A nanobody against a DUF6966 domain-containing protein from Pseudomonas

Target sequence: MKDIRKISTTLARTAELLRTFGHPQWVDRLEECSLALPQDTAYAFSRLMSLYGGMGSINDVVLYENAKPLLDENNELQGLLSVLHQLCAGSH

Starting nanobody (VHH): EVQLVESGGGVVQPGGSLRLSCVASRIISNIELMAWYRQTPGNQRDWLATIWRSGTAIYADSVKGRFTVSRDNAKNTVYLQMNSLRPEDTALYYCRDYDNNYWGQGTLVTVSS

Here is the predicted structure of the unmutated complex.
């Protein structure tokens, strides 16, 4: 049984954080997954999992402000991404 | 209409402890994702910790090991246990409900030597 609400809420915060720090291409991909979740959960999970791994994946994103990497915001982002991965991987 | 109410702030000496509470209105039940932030004058709000309904939590490095977030879902309450407090922890502390995008009004913590 997949906790769709937990995944959706986690996705929404992750997208908000990425939008705040200027990553609209990643936001677009996360929002596609969020819209697909209630109707086609298997597709949405597959799309989400495809964002992880490899060079240039969502795991490589670094948040900046004024050309300096943000310590706590990157810590939050990586934590959110880790939880989201666990939620989606458990459904495969 | 009351959404989120923080409490437990006060004045404490360095090295001391405080426990903050954030009580959500019964109208907003089953909140999945809650967070604590803090703000000093002239600065933006800094993220401290996030907690899922399951009790899973993540922390900012600046507070990891000193602060612990927990929740009581039956009471719609999230807690922030703050230990080993430092003068730089002096701030207005906010909780945030990510499900409904609400903020509390804040509770003041002053760590004074």
């Amino acid at each position: 049984m997949k906790d769709i609400r937990k995944i959706s809420t986690t996705l929404a915060r992750t997208a908000e954080l990425l939008r705040t720090f200027g990553h609209p291409q990643w936001v677009d991909r996360l929002e596609e997954c969020s819209l697909a979740l209630p109707q086609d959960t298997a597709y949405a999970f597959s799309r989400l999992m495809s964002l992880y791994g490899g060079m240039g994946s969502i795991n490589d994103v670094v948040l900046y402000e004024n050309a300096k990497p943000l310590l706590d915001e990157n810590n939050e982002l990586q934590g959110l991404l880790s939880v989201l991965h666990q939620l989606c991987a458990g459904s495969h | 209409e009351v959404q989120l109410v923080e409490s437990g702030g006060g004045v404490v000496q360095p090295g001391g402890s405080l426990r903050l509470s954030c009580v959500a209105s019964r109208i907003i039940s089953n909140i999945e994702l809650m967070a604590w932030y803090r703000q000093t004058p002239g600065n933006q709000r800094d993220w401290l910790a996030t907690i899922w309904r399951s009790g899973t939590a993540i922390y900012a490095d600046s507070v990891k090991g000193r602060f612990t977030v927990s929740r009581d879902n039956a009471k719609n309450t999230v807690y922030l246990q703050m230990n080993s407090l430092r003068p730089e922890d002096t701030a207005l502390y906010y909780c945030r409900d990510y499900d409904n995008n609400y903020w509390g009004q804040g509770t003041l913590v002053t760590v004074s030597s």

The site is largely helical. On the target, Arg5, Lys6 and Arg13 form a basic stretch around Thr9 and Thr10, while a second stretch runs from acidic Asp72 and Glu76 to a nonpolar patch of Gly79, Leu80 and Val83. The binder meets them with all three CDR loops and part of its framework. Numbering is sequential along each chain and follows no antibody scheme. All structures and outcomes here are computed, and none has been tested by experiment. Each trial edits the baseline, the best design so far, and only improvements are carried forward.

Trial 1. L33H+R96K changes CDR1 Leu33, which rests on target Thr9, and CDR3 Arg96, which forms a salt bridge with target Glu16 near the like charge of target Arg13. The modelled interface deteriorates sharply, and the binder cannot be placed reliably. Polar histidine may be a poor substitute for leucine against threonine's methyl group, but either edit could be responsible.

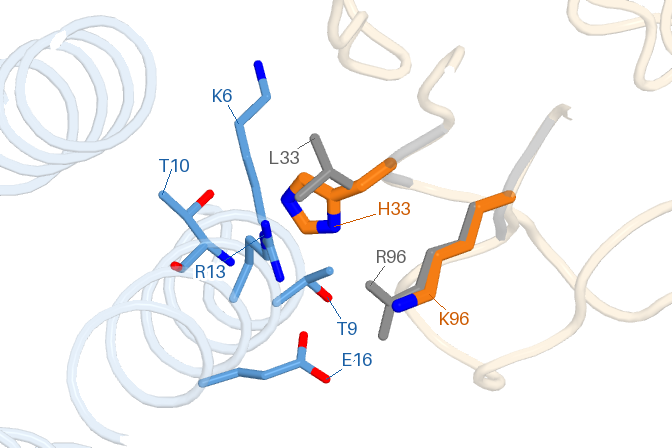
L33H+R96K laid onto the baseline pose, with old side chains in gray, new ones in orange, and target Thr9, Arg13 and Glu16 in blue. Throughout, dashed lines are the polar contacts of just the one model drawn; only those that persist from model to model count as bonds in the text.

Trial 2. S29D+N100Y replaces CDR1 Ser29, which grazes target Arg5, and CDR3 Asn100, which has no lasting contact. The pair comes out ahead in the prediction and becomes the baseline. Asp29 finds no regular partner, Tyr100 brushes Arg5, and framework Asp61 gains a backbone hydrogen bond with target Asn75. Extra negative charge near the basic stretch may help, though the local contacts explain little.

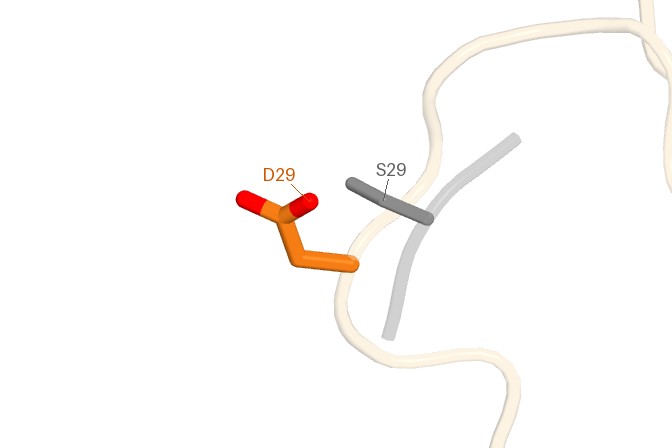
S29D, with no target residue close enough to be drawn.

Trial 3. T56Q+I58P alters two CDR2 residues: Thr56, in light contact with target Lys6 and Val83, and Ile58, seated on target Gly79 and Leu80. By the model, the variant is far less likely to bind. No dependable arrangement emerges. Proline lacks a backbone NH and may distort this segment, although the glutamine's share is unknown.

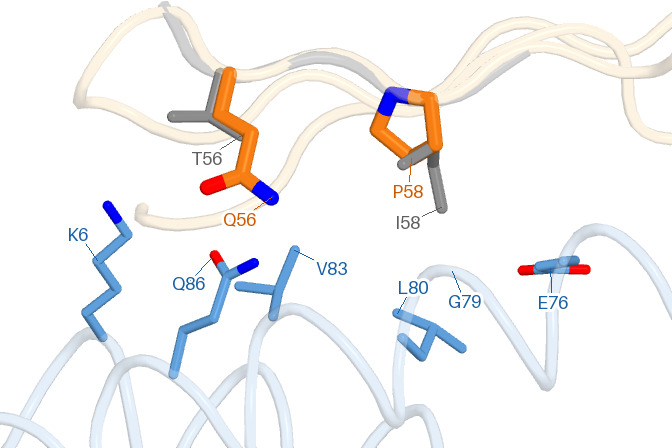
T56Q+I58P laid onto the baseline pose, near target Lys6, Gly79 and Leu80.

Trial 4. N30D+Y100N changes CDR1 Asn30, which makes a backbone hydrogen bond with target Arg5, and reverts Tyr100, at that arginine's fringe. The prediction is about level, and the baseline stays. Asp30 keeps the bond, Asn100 loses touch, and binder Asp61 settles against target Asn75. The tyrosine seems dispensable, unless the edits offset each other.

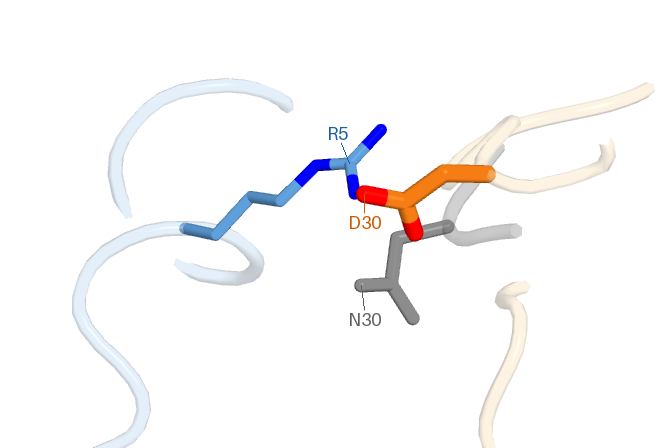
N30D beside target Arg5.

Trial 5. I58S+N101D replaces Ile58, on target Gly79 and Leu80, and CDR3 Asn101, which just reaches target Glu16. The variant comes out far behind in the prediction, with no settled position on the target. Serine probably leaves the nonpolar patch uncovered, and Asp101 may repel Glu16.

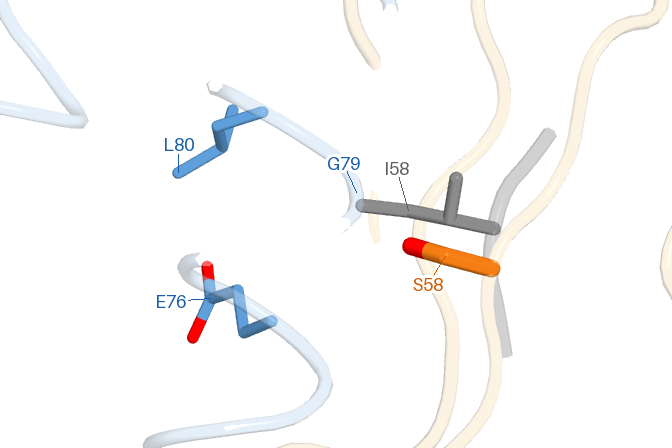
I58S near target Glu76, Gly79 and Leu80.

Trial 6. S54D changes a CDR2 serine that hydrogen-bonds to target Lys6. The modelled interface improves, and the edit joins the baseline. Asp54 forms a salt bridge with the same lysine. This edit stands alone, so the gain is its own, most likely from adding charge attraction to an existing polar contact.

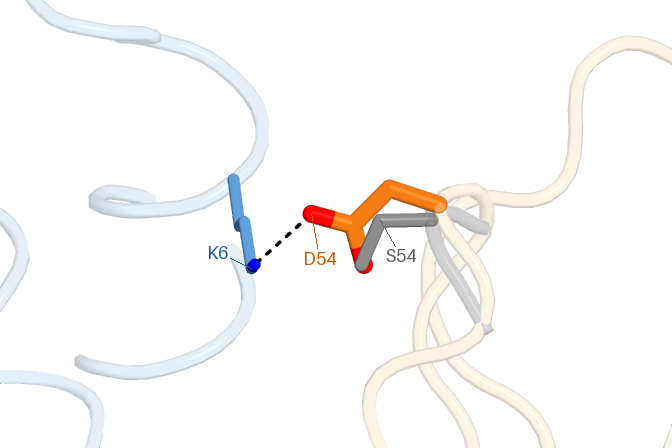
S54D beside target Lys6.

Trial 7. R96L+Y98M replaces Arg96, paired with target Glu16, and CDR3 Tyr98, which lies against target Arg13 and hydrogen-bonds to it. The modelled interface fares about the same, and neither edit is kept. Met98 still leans on Arg13, but Leu96 has no stable contact. In the framework, Ala60 leaves target Asp72 and Asp46 approaches that like charge. Relief of repulsion from Arg13 may balance the lost bonds.

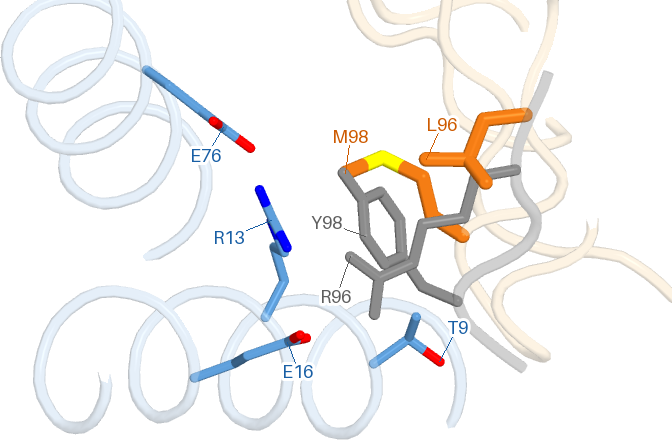
R96L+Y98M with target Arg13, Glu16 and Glu76.

Trial 8. I58L+Y98I changes Ile58, over target Gly79 and Leu80, and Tyr98, against target Arg13. Binding becomes much less likely, by the model, and no reliable complex forms. Leucine preserves nonpolar character, so shape may matter at position 58. Alternatively, branched isoleucine may fit beside Arg13 less easily than tyrosine or flexible methionine.

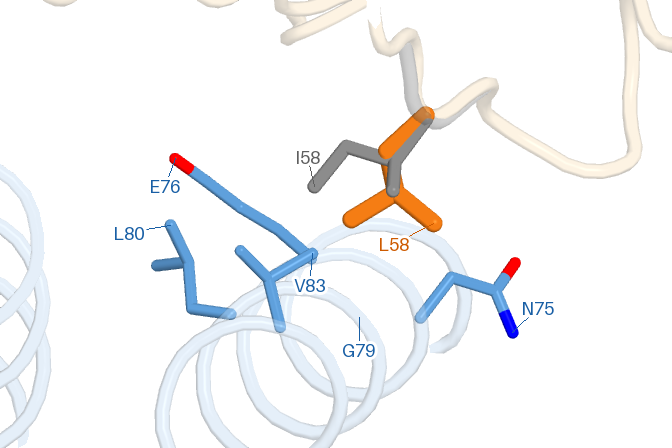
I58L laid onto the baseline pose, near target Gly79, Leu80 and Val83.

Trial 9. E32D+L33S shortens two CDR1 side chains. Glu32 lies across target Arg5, Lys6 and Thr9, near the like charge of target Asp3, and Leu33 also covers Thr9. The modelled interface deteriorates greatly. Asp32 retains Arg5 and Lys6 but loses Thr9, which Ser33 only skims. Uncovering Thr9 is a plausible cause. Elsewhere, binder Asp46 nears the like charge of target Glu73, and binder Tyr98 gains a hydrogen bond to target Glu76.

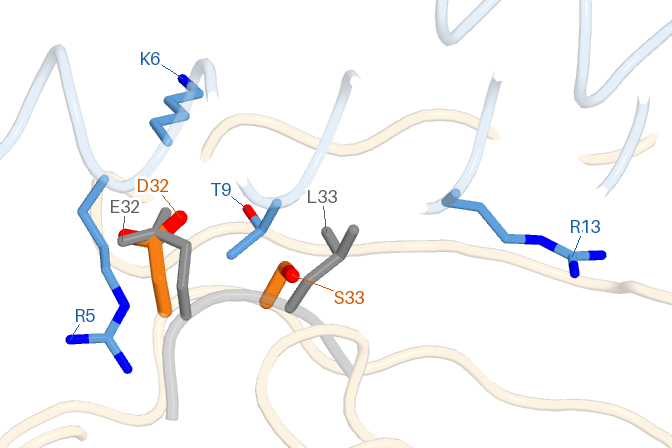
E32D+L33S with target Arg5, Lys6 and Thr9.

Trial 10. D54M+Y59G replaces Asp54, the partner of target Lys6, and CDR2 Tyr59, which grazes target Asn75. The pair comes out behind in the prediction. Met54 touches Lys6 without a salt bridge, and Gly59 remains marginal. Binder Ile58 loses target Leu80, although binder Ser62 gains hydrogen bonding to target Asp72. Both lost charge pairing and a more flexible backbone could contribute.

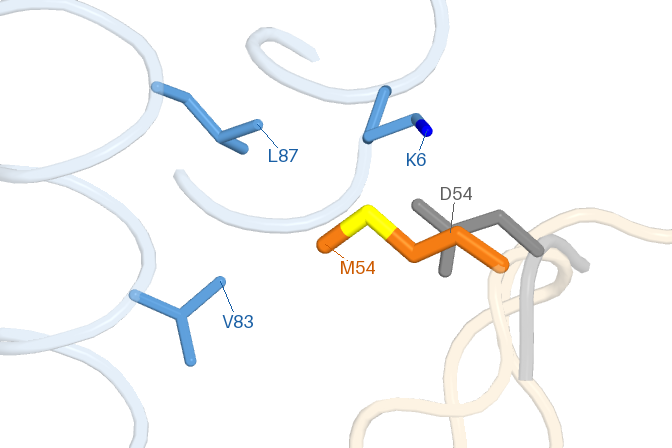
D54M with target Lys6, Val83 and Leu87.

Trial 11. W52K+D54V changes Asp54, paired with target Lys6, and CDR2 Trp52, which nestles among target Lys6, Leu80 and Val83 and hydrogen-bonds to target Thr10. The variant falls far behind in the prediction, and its placement is uncertain. It probably suffers from losing a ring that spans both stretches of the site, and from exchanging negative charge for positive beside Lys6.

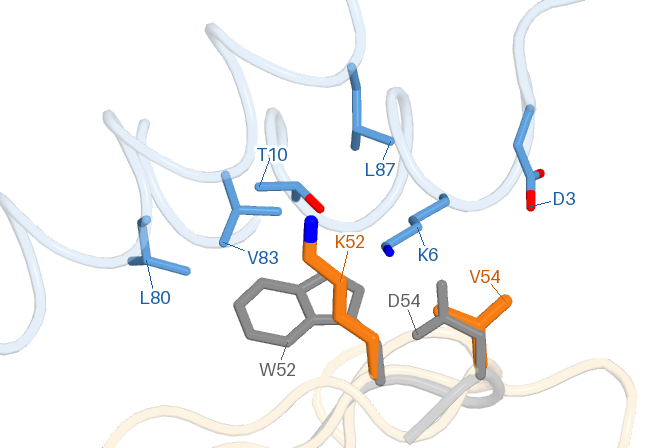
W52K+D54V laid onto the baseline pose, near target Lys6, Thr10, Leu80 and Val83.

Trial 12. L33P+W52N replaces Leu33, on target Thr9, and Trp52, between target Lys6 and the nonpolar patch. By the model, this design is far less likely to bind, and it finds no clear seat. Asparagine is presumably too small and polar to replace the ring, while proline may also disturb CDR1.

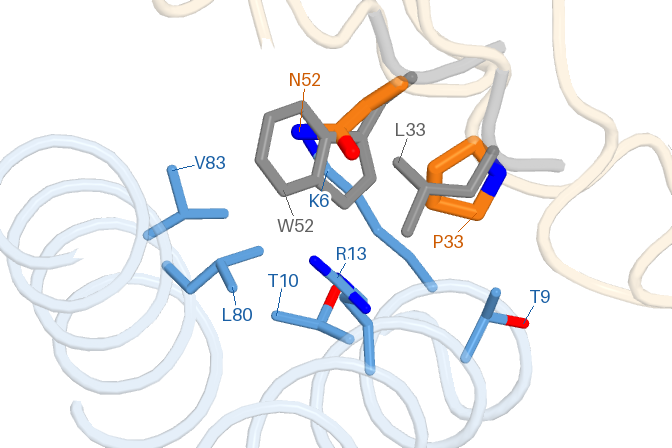
L33P+W52N laid onto the baseline pose, near target Thr9, Thr10 and Leu80.

Trial 13. E32I+T50K changes Glu32, across target Arg5, Lys6 and Thr9, and CDR2 Thr50, which scarcely reaches target Glu76. The modelled interface deteriorates severely, leaving no trustworthy contacts to read. The pair removes an acid and adds a base, which may suit the basic stretch poorly despite the nearby Glu76.

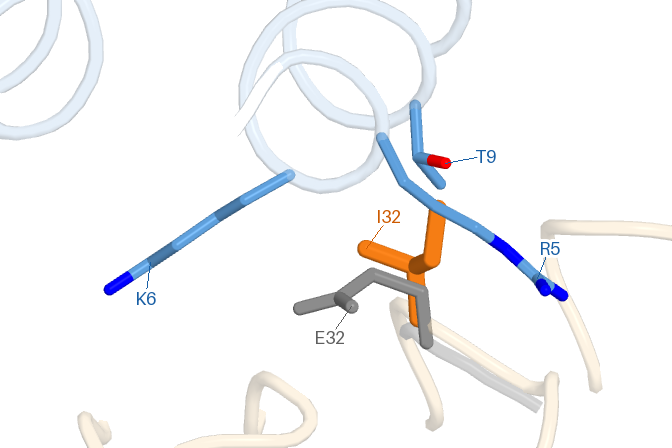
E32I laid onto the baseline pose, near target Arg5, Lys6 and Thr9.

Trial 14. D54E+I58Y enlarges Asp54, bridged to target Lys6, and Ile58, on target Gly79 and Leu80. The design comes out far behind in the prediction, without a well-defined complex. Glutamate preserves the charge, so crowding by tyrosine is the likelier cause, though the longer acid may also fit poorly.

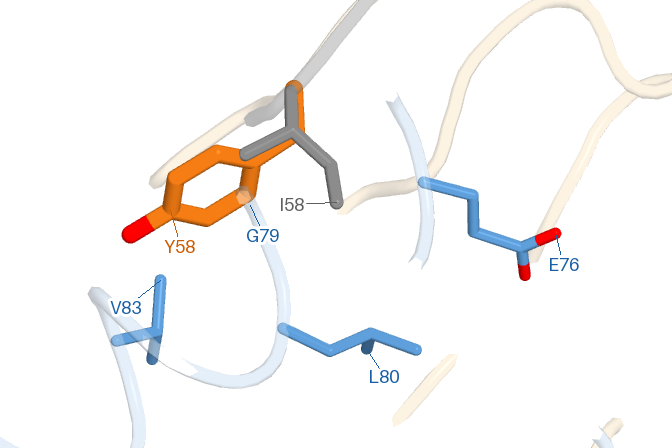
I58Y laid onto the baseline pose, near target Gly79, Leu80 and Val83.

Trial 15. T50Y+I58A replaces Thr50, at the edge of target Glu76, and Ile58, over target Gly79 and Leu80. The modelled interface deteriorates. Tyr50 hydrogen-bonds to target Arg13 and Glu76 and reaches Leu80, but Ala58 hardly meets Gly79, and binder Ala60 loses target Asp72. The tyrosine's new contacts apparently do not repay these losses.

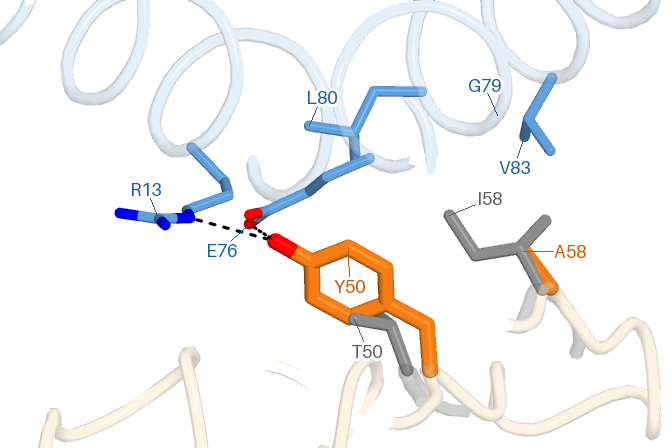
T50Y+I58A with target Arg13, Glu76, Gly79 and Leu80.

Trial 16. N30I+T50N changes Asn30, with its backbone hydrogen bond to target Arg5, and Thr50, in faint contact with target Glu76. The result is more likely to bind, by the model, and becomes the baseline. Asn50 hydrogen-bonds to Glu76, while Ile30 only brushes Arg5 and binder Arg53 comes near that like charge. An amide donating to a carboxylate is the most plausible gain, but the edits are not tested apart.

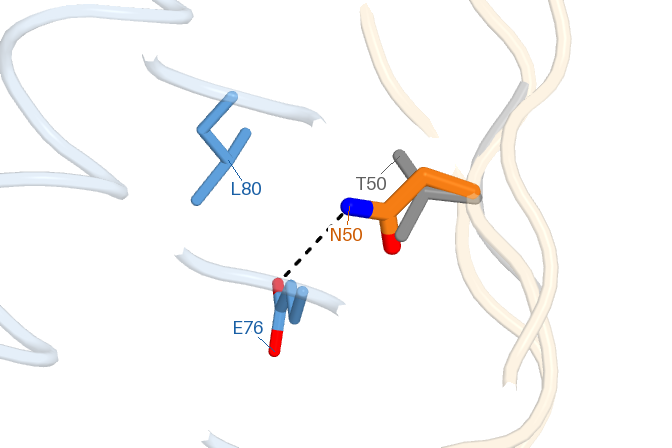
T50N with target Glu76 and Leu80.

Trial 17. T56D replaces Thr56, which in this baseline hydrogen-bonds to target Lys6. The prediction is essentially unchanged, so threonine stays. Asp56 forms a salt bridge with Lys6, perhaps adding little because binder Asp54 already pairs with that charge.

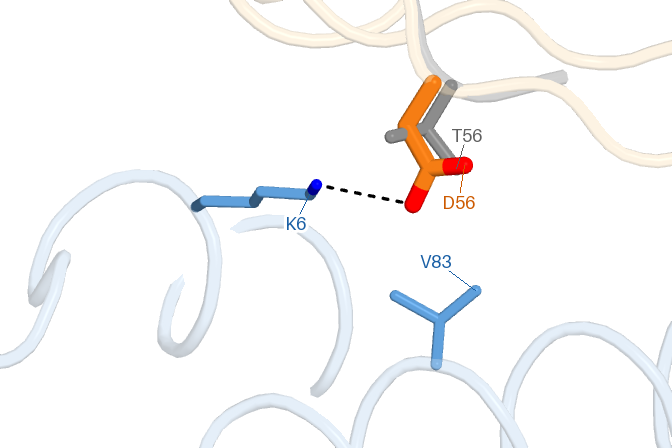
T56D with target Lys6 and Val83.

Trial 18. T56G changes the same threonine, hydrogen-bonded to target Lys6. It comes out behind in the prediction. Gly56 makes no lasting contact. Since threonine and aspartate both serve, a polar partner for Lys6 seems useful here, though glycine may also loosen the loop.

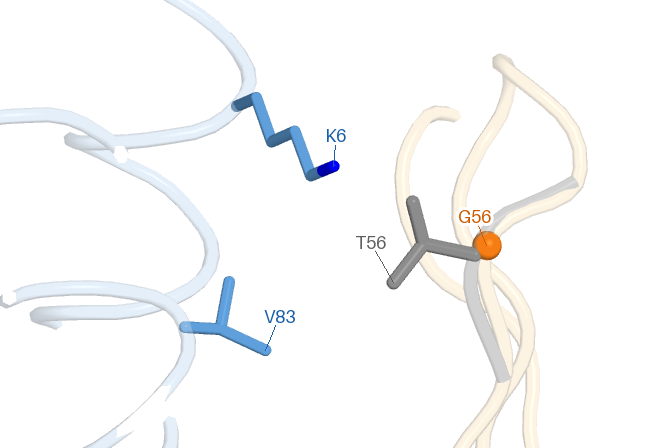
T56G with target Lys6 and Val83.

Trial 19. N50T+I58K reverts Asn50, bonded to target Glu76, and replaces Ile58, on target Gly79 and Leu80. The modelled interface deteriorates. Thr50 loses the hydrogen bond, and Lys58 keeps Gly79 but not Leu80. Binder Tyr98 gains a hydrogen bond to Glu76, while framework Trp47 loses target Asp72. The losses at either edited position could account for the decline.

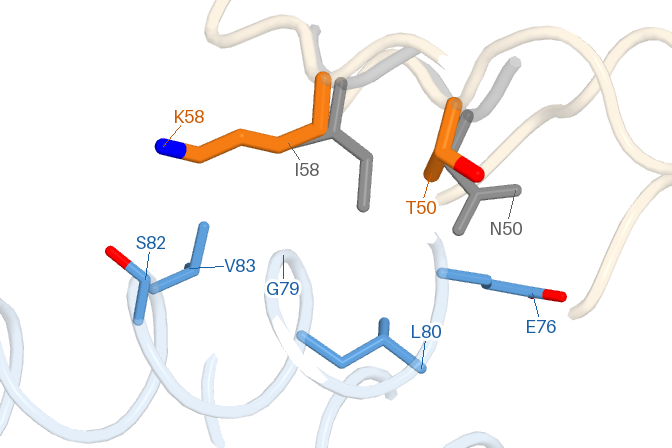
N50T+I58K with target Glu76, Gly79 and Leu80.

The best design is that of trial 16, which carries S29D+N30I+T50N+S54D+N100Y. It comes out far ahead of the start in the prediction, with a confidently modelled interface.

Final sequence: EVQLVESGGGVVQPGGSLRLSCVASRIIDIIELMAWYRQTPGNQRDWLANIWRDGTAIYADSVKGRFTVSRDNAKNTVYLQMNSLRPEDTALYYCRDYDYNYWGQGTLVTVSS

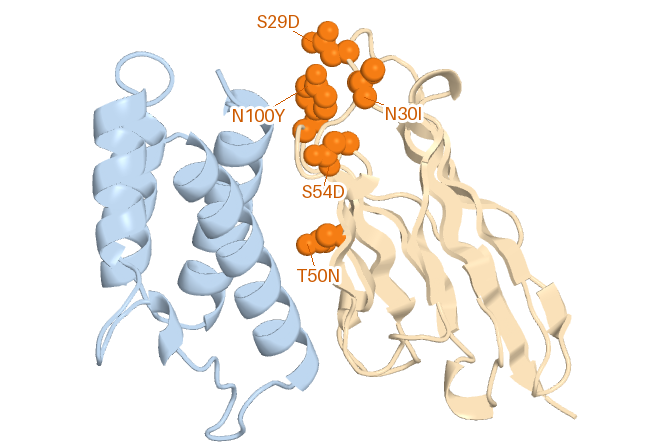
The final complex, with the target pale blue, the binder pale orange, and side chains that differ from the start as orange spheres.

Against this target, the predictions favor closely fitted side chains surrounded by polar partners. Binder Trp52 and Ile58 cover the nonpolar patch, and binder Glu32 and Leu33 cover target Thr9. Every trial that alters one of these four comes out behind, although always with a second edit present. The framework also takes part, through contacts left unedited: Tyr37 meets target Arg13, Trp47 lies along target Asp72, Asn75 and Glu76, and Asp61 bonds to that same Asn75.

The clearest predicted gain is aspartate at binder position 54, facing target Lys6. Threonine or aspartate at 56 supports it, and asparagine at 50 appears to suit target Glu76. In CDR3, Asp99 pairs with target Arg5, while positions 96 and 98 tolerate leucine and methionine together. The predictions argue against shrinking or reshaping the fitted residues, putting proline or glycine into the contacting parts of CDR1 and CDR2, and adding lysine near the target's basic stretch.